The starting design is a 124-residue nanobody with no well-defined placement on its target, a DUF2789 domain-containing protein from Rhodocyclales. All structures and outcomes here are computed predictions that no experiment has checked.

Target sequence: MKHVNRSLEDLFAQLGLKSDHESIEQFIAQHHPIPNEVALYRATIWTPAQRTFLKEEIIGDGEWALAIDELNRRLH

Starting nanobody: QVQLQESGGGLVQAGGSLRLSCATSTHLSSKYPIAWFRQAPGKEREFVAVLFLSSGDTDYANSVKNRFTISRDNAKNTVYLQMNSLKPEDTAVYYCAASEDWLWIGRPRRYDNWGQGTQVTVSS

The two are predicted to dock like this:
Amino acid sequence: MKHVNRSLEDLFAQLGLKSDHESIEQFIAQHHPIPNEVALYRATIWTPAQRTFLKEEIIGDGEWALAIDELNRRLH
Amino acid sequence: QVQLQESGGGLVQAGGSLRLSCATSTHLSSKYPIAWFRQAPGKEREFVAVLFLSSGDTDYANSVKNRFTISRDNAKNTVYLQMNSLKPEDTAVYYCAASEDWLWIGRPRRYDNWGQGTQVTVSS
């Protein structure tokens, strides 16, 4: 399956977070780095709903892959 | 590169149990997730379970949650899949796989190393 090009801004909005560029940069600065051995969705920074969404998109073949790859890279 | 070989498959009646083994090479790093996938005839490989070797954390497909348990014996370099309360829909070839990709644990294309598979058949 080919992935739809969802942006990092779209991902933040989907997670219920402020999704403008400055807010995203602040979020990353606040939480970076997550330990290398911790999968993105298992990090302690997420609410239960956020974790469930990320886990389902990571285990399934979801449309958010590019945005999740970017978030993973930025937070680790 | 890691070498993987599955064993333990067979024929079992519904409600029964099997334990699959995945022998791994001595070069397997604690950084690699090890996963089980399965493939029923005419279907794509689907995620079953994952073990993160460094943390011991596990996750499961919803269809097998609370019935299957993934574990490891460090002394034997072996990962196990304990399958309980088996159903006919669990019938498939089961594969173990290793990846250097910590993120995309449910995607077969993200796994670089695969075993040859072991057949599990669950009769009604």
């Amino acid at each position: 399956m080919k992935h739809v090009n969802r942006s990092l801004e779209d991902l933040f909005a989907q997670l219920g977070l402020k999704s403008d560029h400055e807010s995203i940069e602040q979020f990353i600065a606040q939480h970076h780095p997550i330990p290398n051995e911790v999968a993105l969705y298992r990090a302690t920074i997420w609410t239960p709903a956020q974790r469930t969404f990320l886990k389902e998109e990571i285990i399934g073949d979801g449309e958010w892959a590019l945005a999740i790859d970017e978030l993973n890279r930025r937070l680790h | 590169q890691v070498q993987l070989q599955e064993s333990g498959g067979g024929l079992v009646q519904a409600g029964g149990s099997l334990r699959l083994s995945c022998a791994t090479s001595t070069h397997l790093s604690s950084k690699y997730p090890i996963a089980w996938f399965r493939q029923a005839p005419g279907k794509e490989r689907e995620f079953v379970a994952v073990l993160f070797l460094s943390s011991g954390d596990t996750d499961y497909a919803n269809s097998v949650k609370n019935r299957f348990t993934i574990s490891r014996d460090n002394a034997k370099n072996t990962v196990y899949l304990q399958m309980n309360s088996l159903k006919p829909e669990d019938t498939a070839v089961y594969y173990c796989a290793a990846s250097e990709d910590w993120l995309w644990i449910g995607r077969p294309r993200r796994y670089d190393n695969w075993g040859q598979g072991t057949q599990v058949t669950v009769s009604s």

Residues are numbered sequentially along each chain, without an antibody numbering scheme. Each step mutates the working design, the best so far, and is compared with it. Only improvements carry forward.

## Step 1: Asp59

The p.Asp59Asn variant's affinity is estimated to be lower than that of the starting design. The mutation removes a negative charge from CDR2 with little change in shape, but neither version sits reliably enough to reveal a target partner for that charge.

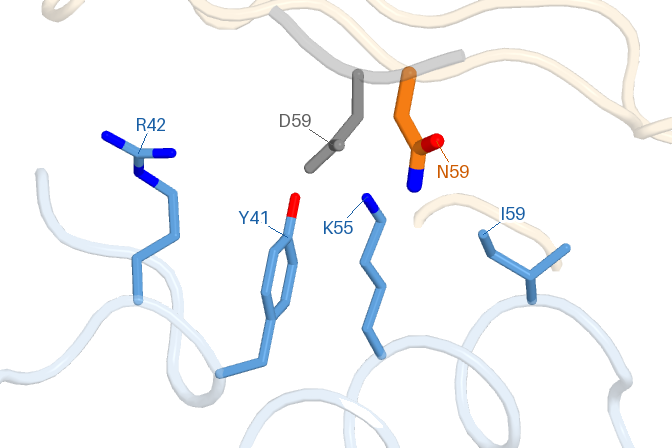
The p.Asp59Asn site, with the old side chain in gray, the new one in orange, and target Tyr41, Arg42, Lys55 and Ile59 in blue. Here and below, any dashes link polar atoms that lie close in one sampled model; the text counts only contacts that most of the models share.

## Step 2: Gly106

With p.Gly106Asn, the nanobody is predicted to bind less readily. A polar side chain could crowd or stiffen this part of CDR3, though without a dependable pose that remains a guess.

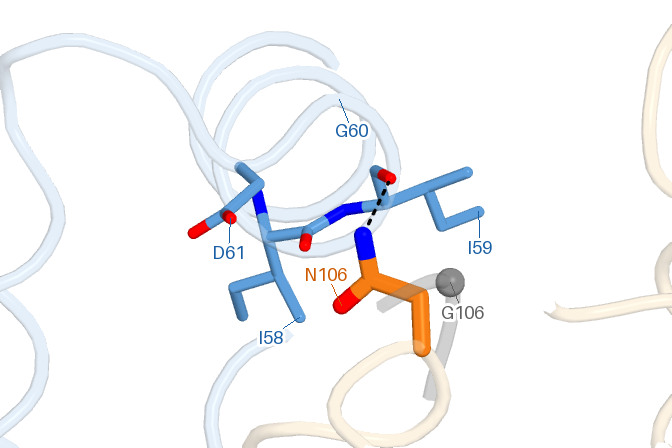
The p.Gly106Asn site beside target Ile58, Ile59, Gly60 and Asp61.

## Step 3: Trp104

For this binder, p.Trp104Phe is expected to hinder binding. CDR3 keeps an aromatic ring, but a smaller one with no hydrogen-bond donor. Both placements are uncertain, so no particular contact can be blamed.

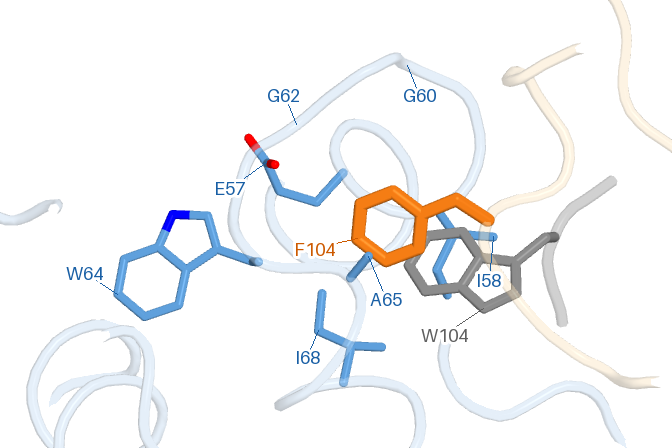
The p.Trp104Phe site among target residues including Ile58, Trp64, Ala65 and Ile68.

## Step 4: Trp102

Owing to p.Trp102Leu, the modelled interaction is reinforced. The nanobody now takes up a definite position, with Leu102 of CDR3 resting against target Glu37. Perhaps the bulky indole keeps the loop from seating, whereas leucine fits. The mutation joins the working design.

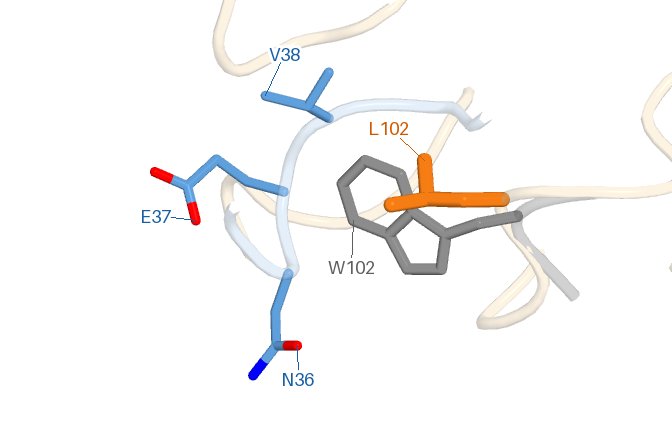
The p.Trp102Leu site beside target Asn36, Glu37 and Val38.

## Step 5: Asp59 and Leu103

For p.Asp59Asn/p.Leu103Met, the computed verdict is strongly detrimental. In the working design, binder Asp59 forms salt bridges with target Arg42 and Lys55 and a hydrogen bond to Tyr41, while binder Leu103 nestles among target Leu40, Ile58, Ile68, Asp69 and Asn72. The variant has no reliable placement. The lost charge, the more flexible methionine or both could be responsible.

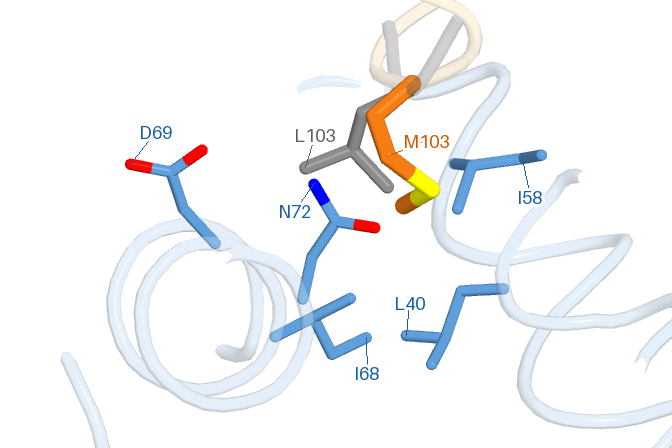
The p.Leu103Met site with target Leu40, Ile58, Ile68, Asp69 and Asn72.

## Step 6: Lys31 and Trp104

The predicted consequence of p.Lys31Ser/p.Trp104Phe for complex formation is a loss. Lys31 in CDR1 has no consistent target partner, whereas binder Trp104 lies against target Ile58, Ala65, Ile68 and Asp69 and hydrogen-bonds to that aspartate. The variant's pose is uncertain. Suspicion falls on the phenylalanine, given step 3, but the serine is not tested alone.

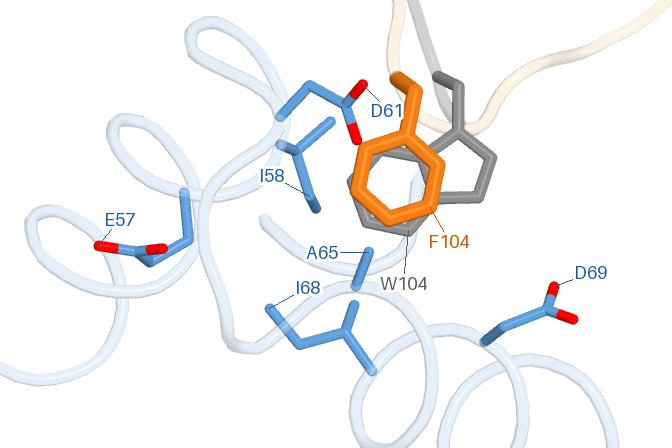
The p.Trp104Phe site with target residues including Ile58, Ala65, Ile68 and Asp69.

## Step 7: Asp57

The estimated affinity of p.Asp57Gly is close to that of the working design. Asp57 in CDR2 forms a salt bridge with target Arg42, which glycine only grazes. The bridge seems dispensable, possibly because binder Asp59 also pairs with that arginine. The working design stays as it is.

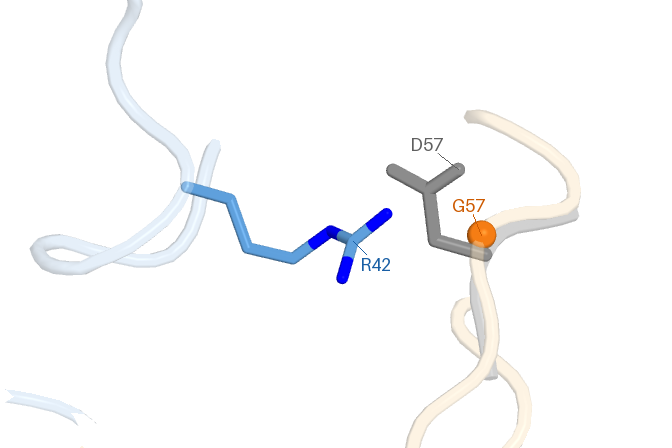
The p.Asp57Gly site beside target Arg42.

## Step 8: Ile105

Carrying p.Ile105Pro, the nanobody is expected to bind far less readily. Ile105 in CDR3 presses against target Tyr41 and Ile59, and with proline there is no longer a clear binding position. Proline offers less hydrophobic reach and constrains the backbone, so it may disturb the neighbouring loop residues too.

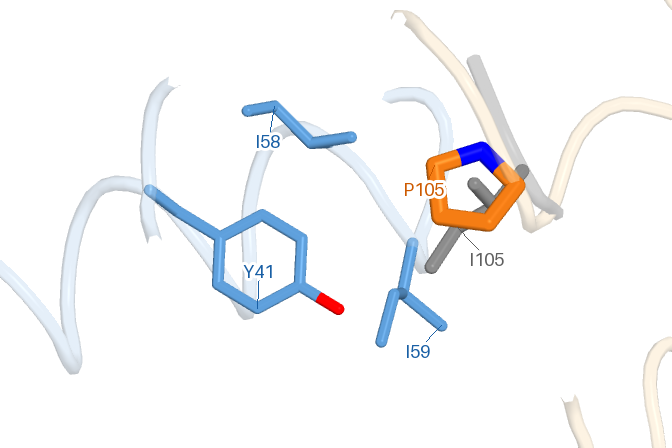
The p.Ile105Pro site with target Tyr41, Ile58 and Ile59.

## Step 9: Gly106

In the model, p.Gly106Ala helps binding. Glycine only brushes target Ile58 and Ile59, while alanine's methyl group settles against Ile59. Set beside the asparagine of step 2, this suggests that the hydrophobic surface here suits a small, nonpolar addition. Ala106 is carried forward.

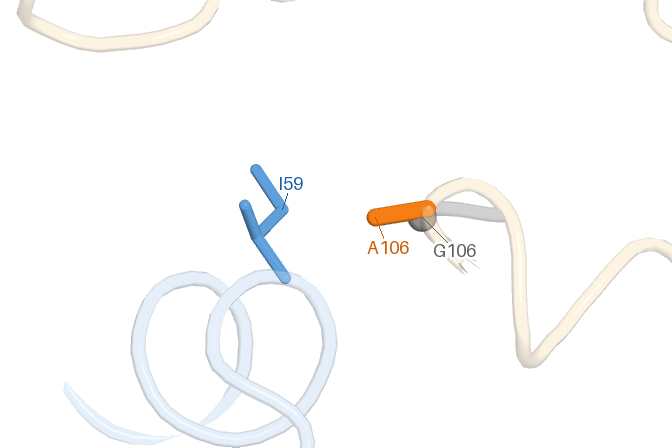
The p.Gly106Ala site beside target Ile59.

## Step 10: Trp104

With p.Trp104Phe alone, the predicted interaction is severely undermined. Tryptophan spans target Ile58, Ala65 and Ile68 and hydrogen-bonds to Asp69, but the phenylalanine variant cannot be placed with confidence. The indole's breadth, its NH donor or both probably matter, consistent with steps 3 and 6.

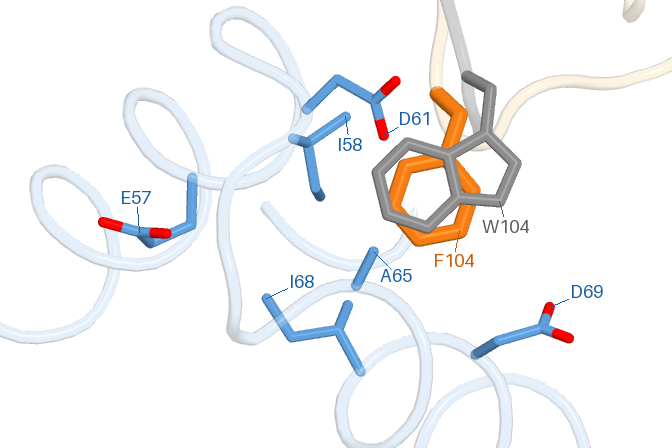
The p.Trp104Phe site amid target Glu57, Ile58, Asp61, Ala65, Ile68 and Asp69.

## Step 11: Leu103

The p.Leu103Phe mutation is computed to be detrimental. Phenylalanine keeps leucine's contacts with target Ile58, Ile68, Asp69 and Asn72 but loses Leu40. Next door, binder Trp104 gives up target Ile58 and Ile68 and meets Leu66, while binder Asp59 picks up target Ile59. The larger ring appears to push the tryptophan out of its seat.

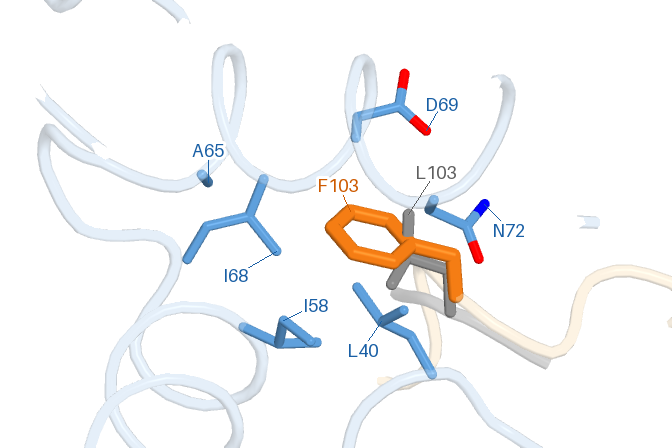
The p.Leu103Phe site with target Leu40, Ile58, Ala65, Ile68, Asp69 and Asn72.

## Step 12: Pro33 and Asp57

Together, p.Pro33Leu/p.Asp57Gly bring a predicted gain in complex formation. Neither proline nor leucine at this CDR1 position makes lasting contact with the target, and Gly57 again gives up the salt bridge to target Arg42, so the contacts do not explain the gain. Glycine alone is neutral in step 7, which hints at an indirect effect of Leu33, but the background there differs. Both mutations enter the working design.

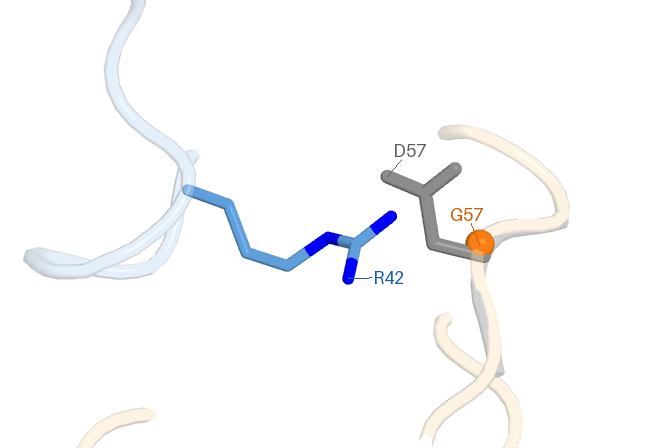
The p.Asp57Gly site with target Arg42.

## Step 13: Leu103

The p.Leu103Ser variant's affinity is estimated to be far below that of the working design. Serine hydrogen-bonds to target Asn72 but abandons leucine's packing, including that against Leu40, Ile58 and Ile68. Binder Trp104 also stops packing against target Asp69, although binder Leu102 reaches target Val38. A polar bond seems a poor exchange for filling this largely hydrophobic pocket.

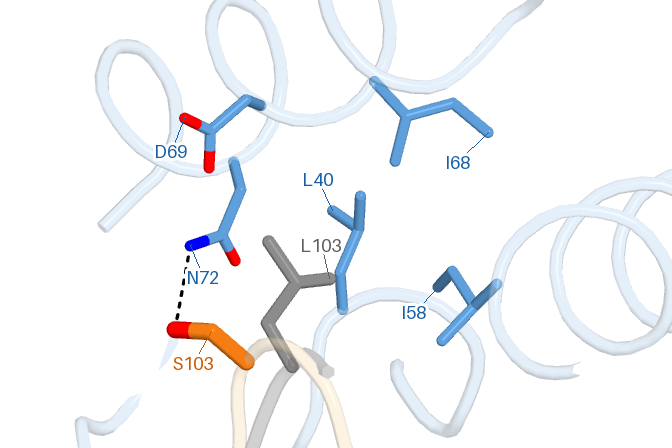
The p.Leu103Ser site among target Leu40, Ile58, Ile68, Asp69 and Asn72.

## Step 14: Leu102 and Ala106

With p.Leu102Tyr/p.Ala106Val, the nanobody is modelled as binding much less readily. Both larger residues keep their target partners: Glu37 and Ala39 for Tyr102, and Ile59 for Val106. The losses lie elsewhere, as binder Ile105 leaves target Tyr41 and Ile59, and framework Phe47 also leaves Ile59. Extra bulk may prop the surfaces apart, but the two mutations' shares cannot be separated.

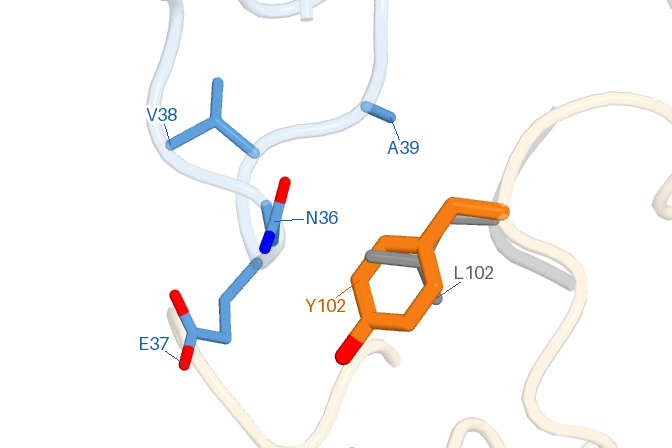
The p.Leu102Tyr site beside target Asn36, Glu37, Val38 and Ala39.

## Step 15: Asp59

For this binder, p.Asp59Ser is predicted to hinder binding greatly. Aspartate bridges target Arg42 and Lys55 and hydrogen-bonds to Tyr41, whereas the serine variant has no trustworthy pose. Since the similarly sized asparagine also fares poorly, the negative charge is probably what this basic patch needs.

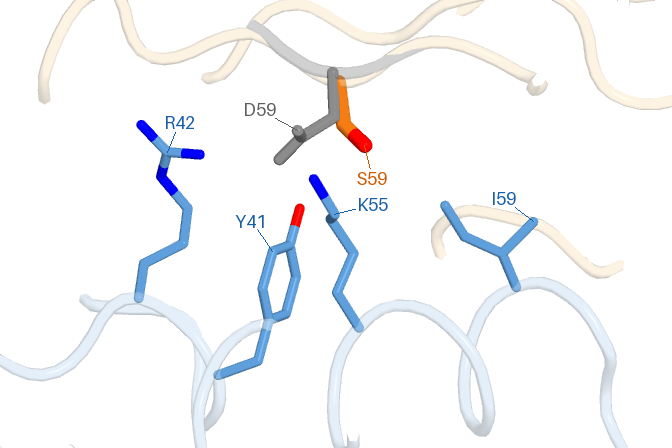
The p.Asp59Ser variant laid onto the earlier design's pose, with target Tyr41, Arg42, Lys55 and Ile59.

## Step 16: Ser54 and Leu103

Under p.Ser54Asn/p.Leu103Ala, the computed interaction is badly undermined. In CDR2, Asn54 keeps serine's hydrogen bond to the backbone of target Glu37 but loses the packing against that residue. Binder Ala103 scarcely reaches target Ile58 and Asn72. An underfilled pocket would agree with step 13, though the asparagine may contribute.

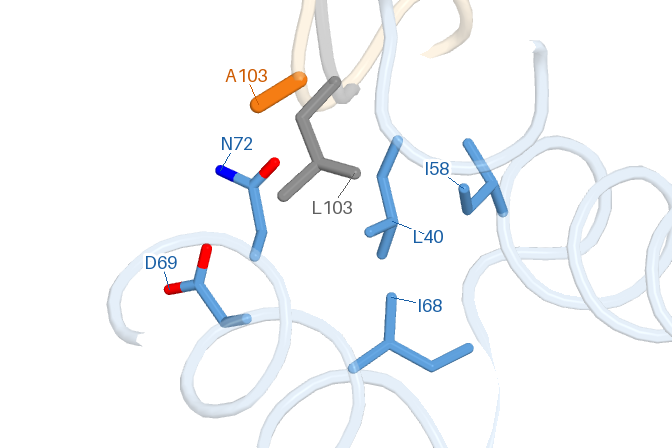
The p.Leu103Ala site with target Leu40, Ile58, Ile68, Asp69 and Asn72.

## Step 17: Arg107

The predicted verdict on p.Arg107Leu is detrimental. Leucine at this CDR3 position still touches target Asp61 but cannot form arginine's salt bridge with it, which suggests that the charge pairing matters beyond simple contact. Arg107 stays.

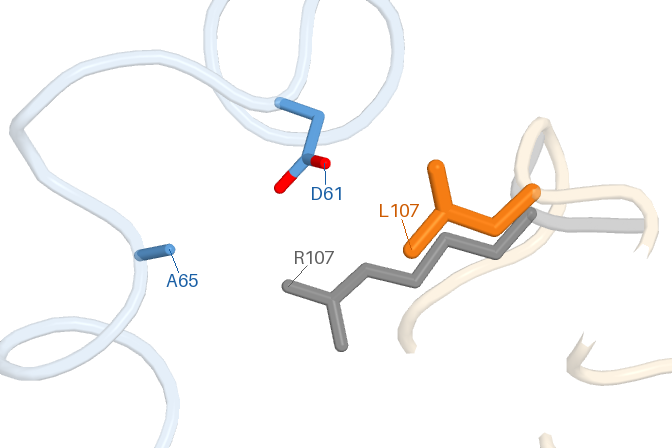
The p.Arg107Leu site beside target Asp61 and Ala65.

## The final design

The best design carries p.Pro33Leu/p.Asp57Gly/p.Trp102Leu/p.Gly106Ala. It is predicted to be far better than the start, with moderate confidence in the modelled interface.

Final sequence: QVQLQESGGGLVQAGGSLRLSCATSTHLSSKYLIAWFRQAPGKEREFVAVLFLSSGGTDYANSVKNRFTISRDNAKNTVYLQMNSLKPEDTAVYYCAASEDLLWIARPRRYDNWGQGTQVTVSS

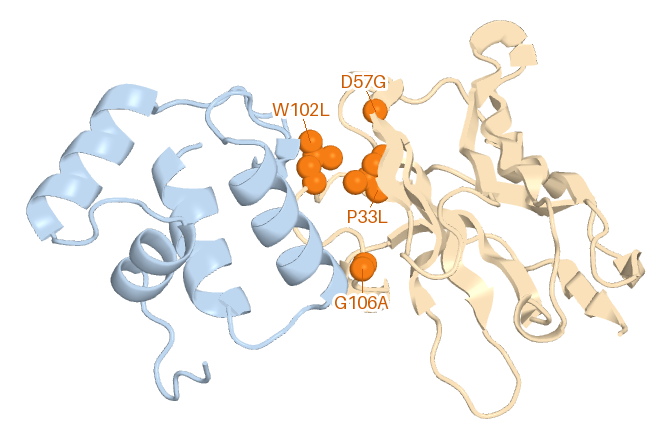
The whole final complex, with the target in pale blue, the binder in pale orange and side chains that differ from the start as orange spheres.

## What this target wants

The predictions favor a closely fitted, hydrophobic CDR3. At its centre are Leu103, in the pocket lined by target Leu40, Ile58 and Ile68, and Trp104, which combines broad packing with a hydrogen bond to target Asp69. Binder Ile105 covers target Tyr41 and Ile59, with a small Ala106 and framework Phe47 also meeting Ile59. A medium-sized aliphatic residue, Leu102, suits the target loop at Glu37 and Ala39.

Around this core, the predictions favor an acid at binder position 59, facing target Arg42 and Lys55, and a base at 107, facing target Asp61. Binder Phe52 adds packing against target Ala39, Tyr41 and Arg42, though it is never varied, and binder Ser54 bonds to the target backbone at Glu37. The acid at binder position 57 appears expendable.

The binder changes they disfavor are neutralizing 59 or 107, making 103 small or aromatic, trimming Trp104 to phenylalanine and putting proline at 105. Less certainly, they also argue against large aromatics at 102 and side chains bigger than alanine at 106.